Side-chain substitutions in a minibinder against TonB

The target was protein TonB from the endosymbiont of Tevnia jerichonana.

Target sequence: MPLVRIPPRYPRRALLRRSEGHVVVQFTIDPDGGVSDPKVVEAEPKGFFEQAALRAIRGWKFQPQLENGVAVARSATQTIRFSLKK

Starting binder sequence: GPERPPIPLAPNIEISPYGIVRATVSEAQRERAERFFRRPPIAEENGRYVFEVSEEEFAAFMASGAFRPQPAPAEEQ

In silico complex, binder last:
């Protein structure tokens, strides 16, 4: 199935409650640069931002990492912040 | 060596409800980001470069395969 590219958007529930925060997602950067096995390892506050982060990050593609000329998988984390600051 | 811990990636990503993403990238990514977004960073300091872009532009950049994973600087607290 084609990968759907979803922008990271501020969740409406969080906006209505004026909630700000962050999520840390851990995932594997595959040898082809794609993202696999994304999971939230930290969320503050819980319950608002996790799915927005996960949906966005699944469509990301990184430059492949090479070790001795061979593309390899590598574990990574990314923090995504959600802020009401203009 | 020991097991390879996850790389904490360098860019800070700040999502707003106003249609703007603030992406702070490292110097290693600065030129690619500037070329992709077709604009200079709005702030530069200590090897960090801040871009303000639309949600759609940011999603396209992160999906493009142009971003090189870079560990966050270990020394700068």
């Amino acid at each position: 199935m084609p990968l759907v590219r979803i922008p990271p958007r501020y969740p409406r529930r969080a906006l209505l409650r004026r909630s700000e925060g962050h999520v840390v997602v851990q995932f594997t950067i595959d040898p082809d640069g794609g993202v696999s096995d994304p999971k939230v390892v930290e969320a503050e506050p819980k319950g608002f931002f996790e799915q927005a982060a996960l949906r966005a990050i699944r469509g990301w593609k990184f430059q492949p990492q090479l070790e001795n000329g061979v593309a390899v998988a590598r574990s990574a984390t990314q923090t995504i912040r959600f802020s009401l600051k203009k | 060596g020991p097991e390879r811990p996850p790389i904490p990636l360098a860019p800070n990503i700040e999502i707003s409800p106003y249609g703007i993403v603030r992406a702070t990238v490292s110097e290693a990514q600065r030129e690619r980001a500037e070329r992709f977004f077709r604009r200079p960073p709005i702030a530069e300091e200590n090897g960090r470069y801040v871009f303000e872009v639309s949600e759609e532009e940011f999603a396209a950049f992160m999906a493009s395969g142009a971003f090189r994973p870079q560990p966050a600087p270990a020394e700068e607290q």

All structures and binding outcomes here are predictions from modeled interfaces, not measurements.

The first step was R4Q, in the binder's N-terminal loop, and the prediction was essentially no change in binding. The arginine had formed a salt bridge with target E67 while lying against the like-charged target R74. Glutamine only grazed R74, so the lost attraction may have been offset by relief from repulsion. The starting sequence remained the working design.

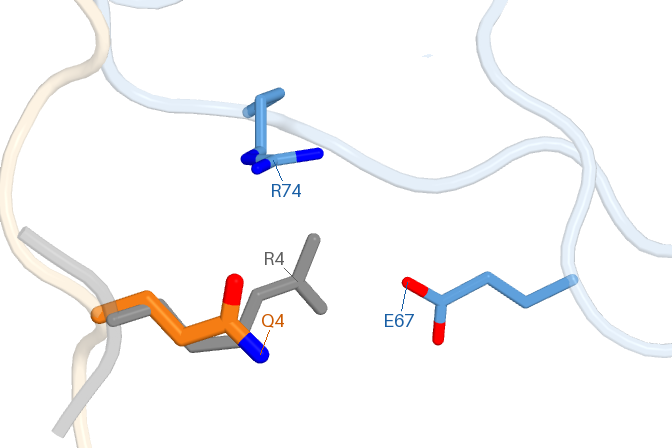
R4Q beside target E67 and R74, with the old side chain gray, the new one orange and target residues blue. Dashes in these pictures mark polar contacts in a single prediction; a bond that most other predictions lack is treated as absent in the text.

With I13L in the binder's first strand, the target was predicted to be engaged about as well as by the working design. Leucine preserved isoleucine's contacts with target W60 and Q78 and its backbone hydrogen bond to R81, and also reached I80. Either hydrophobic shape seemed to fit, and isoleucine was kept.

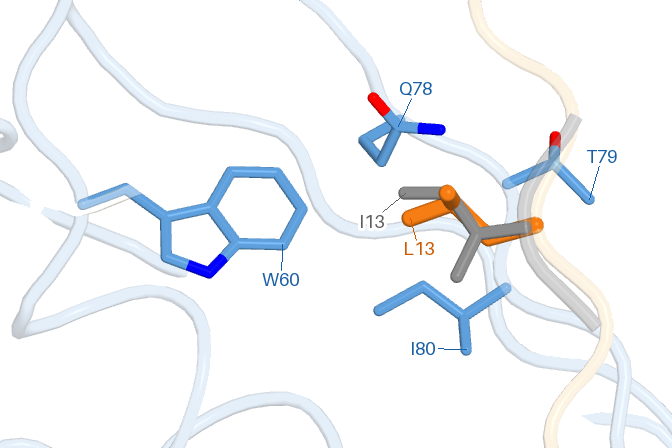
I13L among target W60, Q78, T79 and I80.

When I13L was combined with P17V, in the loop after that strand, predicted affinity decreased. Leucine behaved as before. Valine, like proline, touched target Y10, L15 and L84, and added a backbone hydrogen bond to S83, but neighboring binder Y18 lost its hold on target L84. Since I13L alone was neutral, the likely cause was P17V, perhaps because proline's ring had shaped the loop. The pair was dropped.

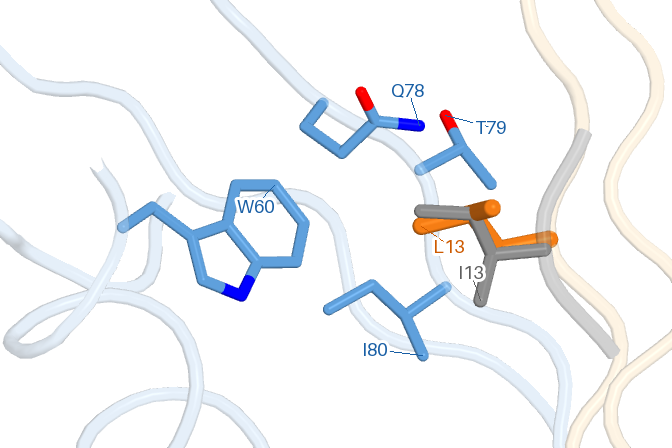
I13L, from the variant with P17V, near target W60, Q78 and I80.

M62S, in the binder's second helix, was predicted to lower affinity sharply and was discarded. Methionine had rested against target W60 and F62, with a backbone hydrogen bond to K61. Serine lost all of this and touched target R5 instead. A short polar side chain probably could not cover the aromatic surface that had seated the helix.

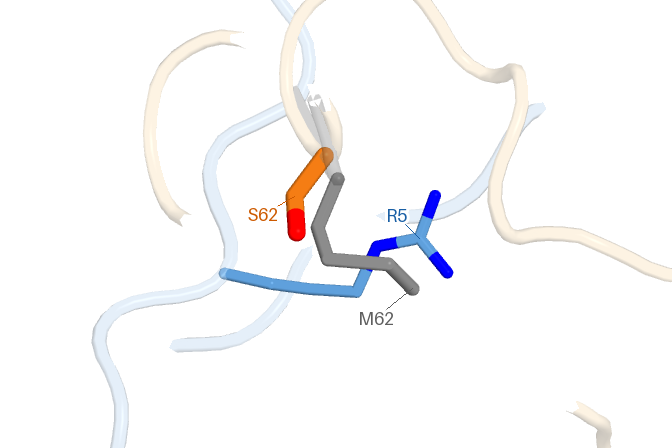
M62S near target R5, with the old binder laid onto the new pose.

For P6Y, in the N-terminal loop, modeled binding was level with the working design. Tyrosine retained proline's contacts with target Q26, S75 and A76, reached T77 and hydrogen-bonded to Q26. The site had room for a larger ring but gave no evident reward for it, so proline stayed.

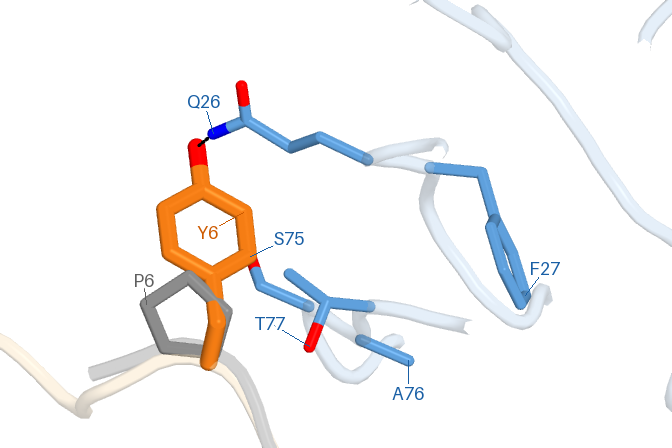
P6Y beside target Q26, S75, A76 and T77.

With P6Y joined by F58W in the second helix, binding was expected to be far weaker, and neither was adopted. Phenylalanine had fitted against target P8 and W60, whereas tryptophan only brushed R5, P7 and W60. The tyrosine now touched just target T77. Given that P6Y alone was tolerated, the bulkier indole probably failed to fit and disturbed the surrounding interface.

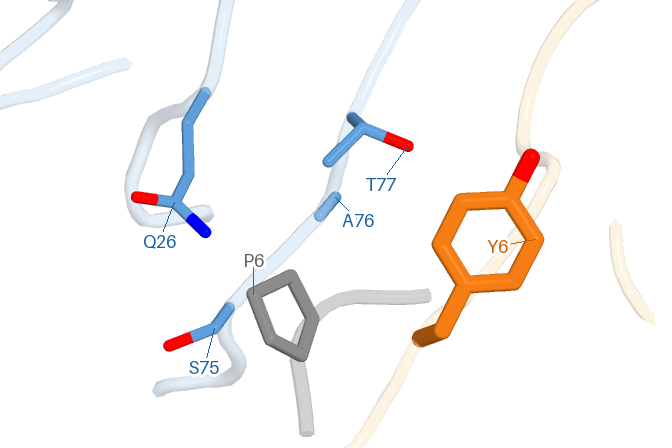
P6Y, from the variant with F58W, beside target Q26, S75, A76 and T77.

The prediction for I13L with A59D, in the second helix, was a large loss. Alanine had sat against target P7. Aspartate instead touched target I6 and formed a salt bridge with R9, while binder E55 and E56 lost theirs to that arginine. Leucine reached target I80 but left Q78. As I13L alone was harmless, the new charge seemed to have competed with existing pairs while replacing a snug nonpolar contact. The working design stood.

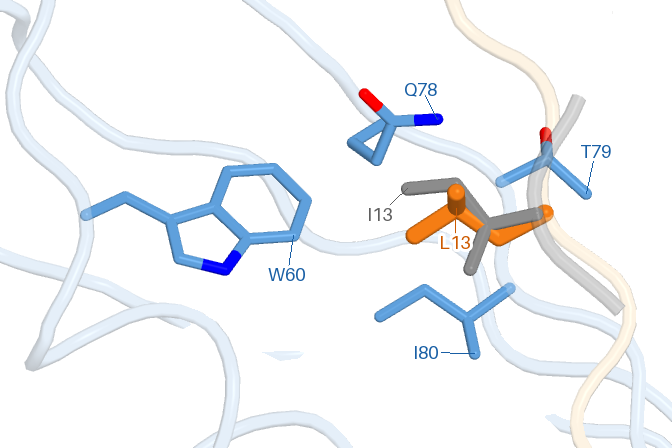
I13L, from the variant with A59D, near target W60, Q78 and I80.

With R4S and the first-strand substitution E14R in place, the target was predicted to be engaged less well. Serine made no lasting contact where arginine had met target E67 and R74. At position 14, glutamate's hydrogen bond to target S83 gave way to arginine's bonds with the backbone of K85 and K86, and binder R22 lost its bond to K85. Crowding positive charge near those lysines may have hurt, though neither substitution was tested alone. Both were set aside.

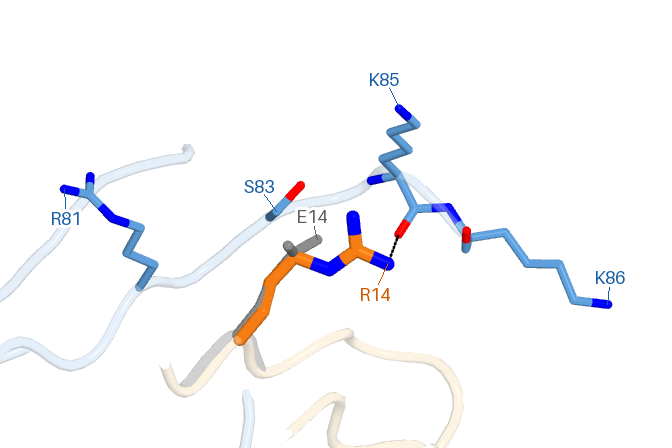
E14R beside target R81, S83, K85 and K86.

As a result of A63K, in the second helix, predicted affinity fell, and alanine was retained. It had nestled against target R5, whereas lysine made only glancing contact with G59 and K61. The backbone bond from binder G65 to target K61 and the salt bridge from binder E56 to target R9 also disappeared. A long cationic side chain probably suited this basic neighborhood poorly.

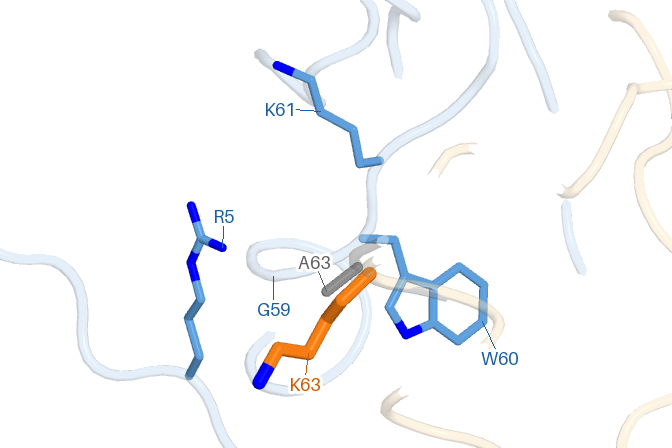
A63K near target R5, G59, W60 and K61.

R4L was predicted to preserve affinity and was not carried forward. Leucine stayed against target R74 but could not form the salt bridge with E67. Together with R4Q, this suggested that the charge at binder position 4 contributed little overall.

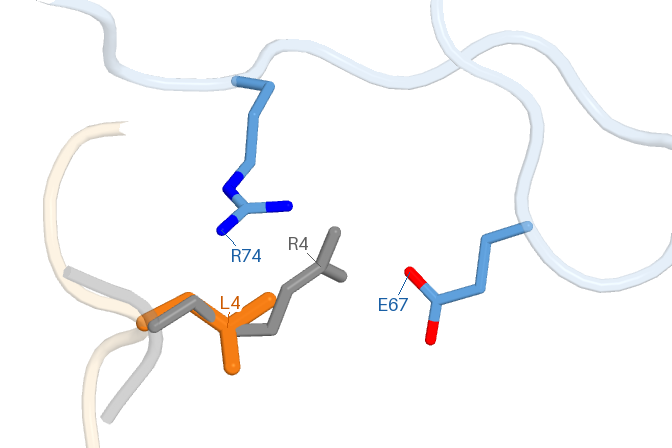
R4L beside target E67 and R74.

For the loop substitutions Y18F and F67I together, modeled binding showed a large loss against the working design. Phenylalanine still lay against target L84 and K86 but lacked the hydroxyl that had bonded to the L84 backbone. Isoleucine kept contact with target F62 but lost the backbone bond to Q63. Binder I15 and E55 also lost interactions with target R9. The damage could not be assigned to either substitution, and both were rejected.

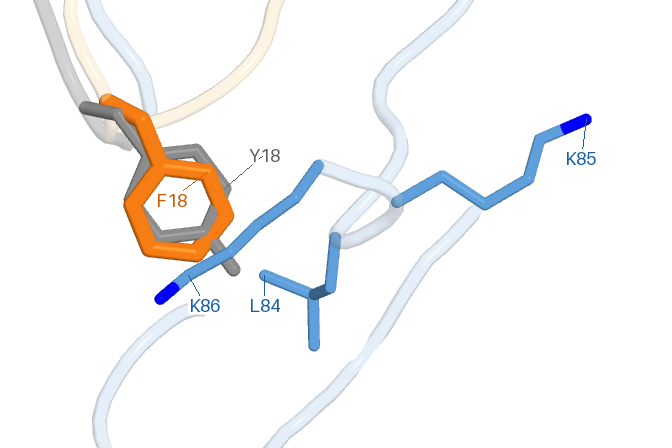
Y18F beside target L84, K85 and K86.

For I15V, in the first strand, binding was expected to be far weaker, so isoleucine stayed. Valine held the backbone bonds to target R81 and S83 and the contact with F82, but no longer reached P8, R9 or I80. The pose shifted, and binder E55 and E56 lost their salt bridges to target R9. In this sequence, the shorter side chain apparently left the binder less securely seated.

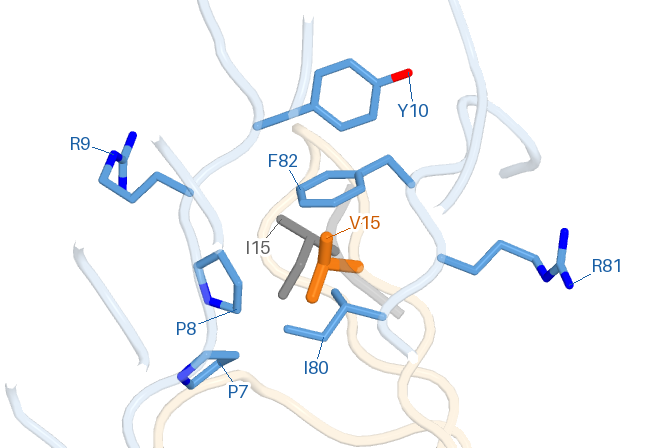
I15V among target P8, R9, I80, R81 and F82.

The prediction for I7D, in the N-terminal loop, together with M62Y was a large loss. Isoleucine had touched target R74 and A76 while its backbone paired with S75 and T77; aspartate made no persistent contact. Tyrosine still covered target W60 and F62, but exchanged the backbone bond to K61 for a hydrogen bond to Q78. The pose shifted, and binder Q70 and A72 took up contacts with target T77 and S75. Loss of the N-terminal pairing was a plausible cause, although the substitutions were not separated. Neither was kept.

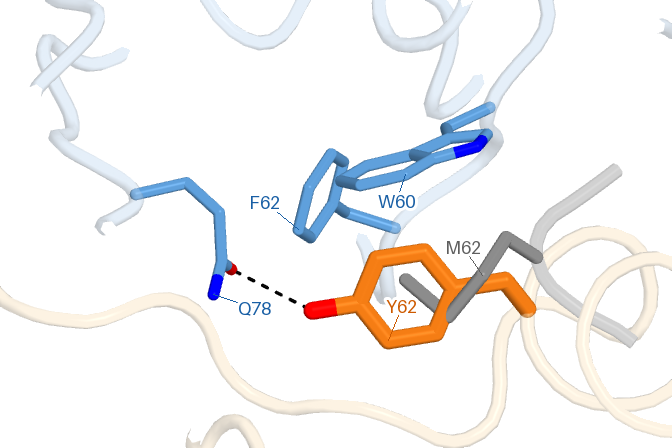
M62Y near target W60, F62 and Q78.

With P11M, in the loop before the first strand, the target was predicted to be engaged better, and this variant became the working design. Methionine made the same backbone hydrogen bond to target Q78 as proline, so its own contacts did not explain the gain. Binder L9 moved from target A76 to Q78, and binder I13 reached target I80, while binder G65 and F67 lost backbone bonds to target K61 and Q63. Removing the proline ring may have let the loop settle more favorably.

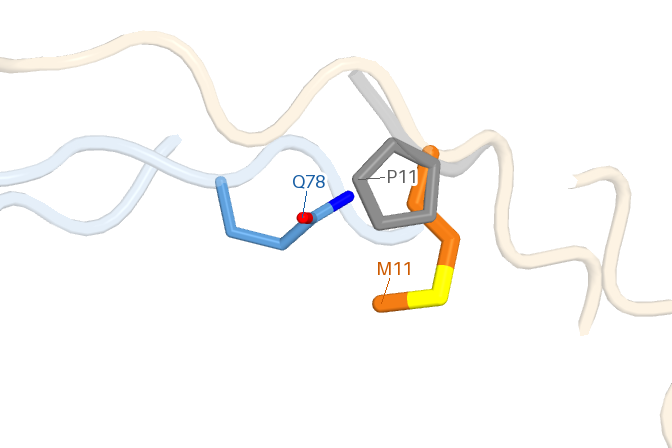
P11M beside target Q78.

When F67R was added to the new working design, predicted affinity held. Like phenylalanine, arginine lay against target F62, presumably through its aliphatic stem, and the backbone bond to Q63 returned. Binder M62, however, lost contact with target F62. An aromatic ring seemed dispensable at this loop position, but the substitution was not adopted.

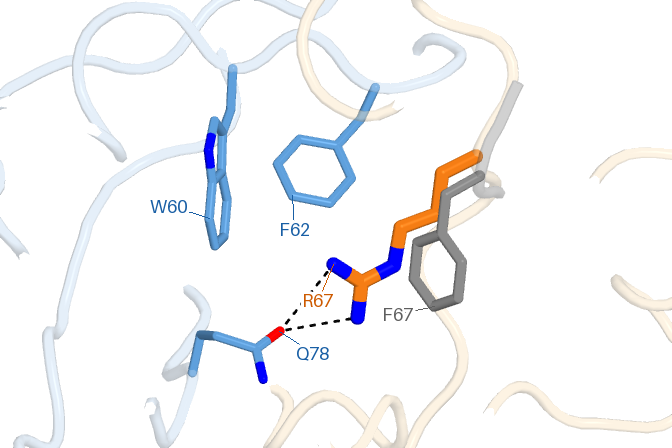
F67R near target W60, F62 and Q78.

E56K with M62D, both in the second helix, was predicted to lower affinity severely and was discarded. No reliable bound arrangement emerged, so the new contacts could not be described. Chemically, lysine put a positive charge where glutamate had paired with target R9, and aspartate put a charge where methionine had covered target W60 and F62. Either could have been responsible.

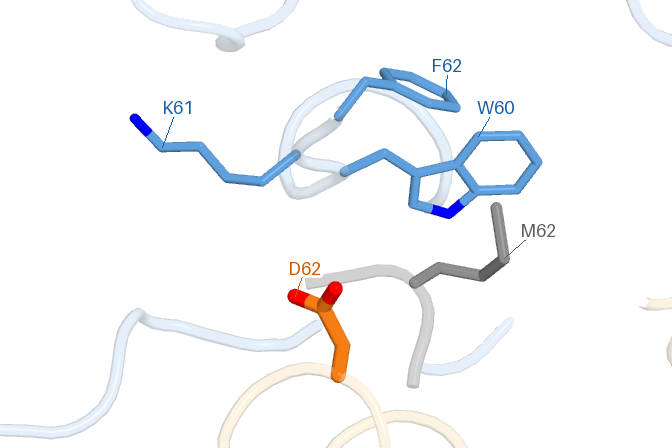
M62D near target W60, K61 and F62, with the variant laid onto the earlier design's pose.

For I15V with P69V, in the C-terminal loop, modeled binding showed a gain over the working design, and both were carried forward. Valine 15 gave up target I80 but this time kept P8 and R9, along with F82 and the backbone bonds to R81 and S83. Valine 69 stayed against target F62 and exchanged I29 for Q65. Because I15V had fared badly in the starting sequence, its effect evidently depended on P11M, P69V or both. Neither substitution in this step could be credited alone.

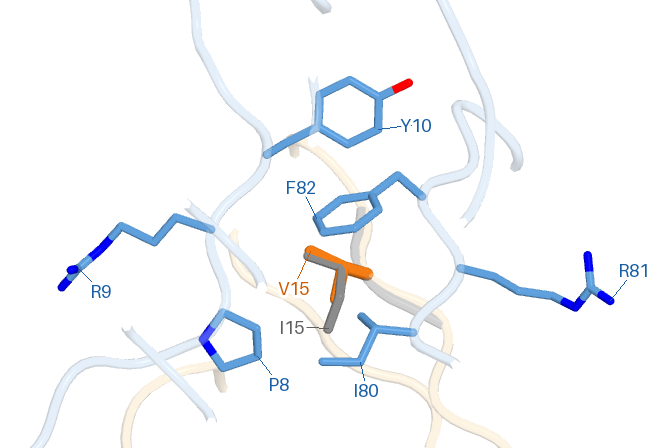
I15V, from the variant with P69V, among target P8, R9, I80, R81 and F82.

The best design carried P11M, I15V and P69V. It was predicted to bind far better than the starting design, with a confidently modeled interface.

Final binder sequence: GPERPPIPLAMNIEVSPYGIVRATVSEAQRERAERFFRRPPIAEENGRYVFEVSEEEFAAFMASGAFRVQPAPAEEQ

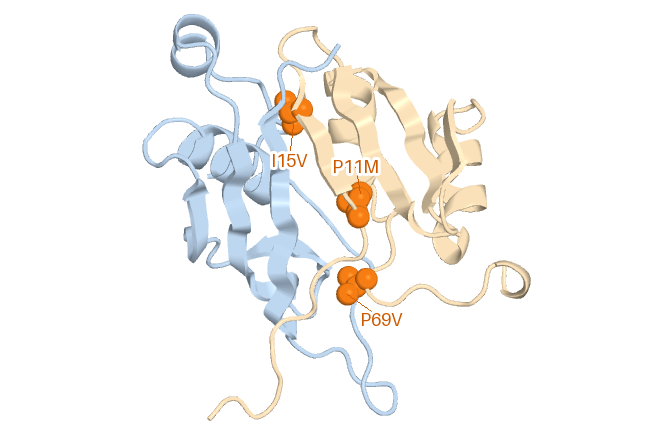
The final complex, with the target pale blue, the binder pale orange and the side chains that differ from the start as orange spheres.

Overall, the predictions favored a binder whose residues 7, 9, 13 and 15 paired through the backbone with the target strand from S75 to S83. They favored aliphatic side chains there, with isoleucine or leucine at 13 and a residue at 15 that stayed against target P8, R9 and F82. Methionine outperformed proline at binder position 11, while proline at 17 and tyrosine at 18 appeared worth keeping near target L84. On the binder's helix, the preferred arrangement was methionine at 62 over target W60 and F62, phenylalanine at 58 against target P8, alanines at 59 and 63, and glutamate at 55 paired with target R9. Binder positions 4, 6 and 67 tolerated some variation. The changes to avoid were a small polar residue at 62, extra bulk at 58 and charge in place of the helix alanines, because modeled binding seemed to depend more on close nonpolar fit than on added polar bonds.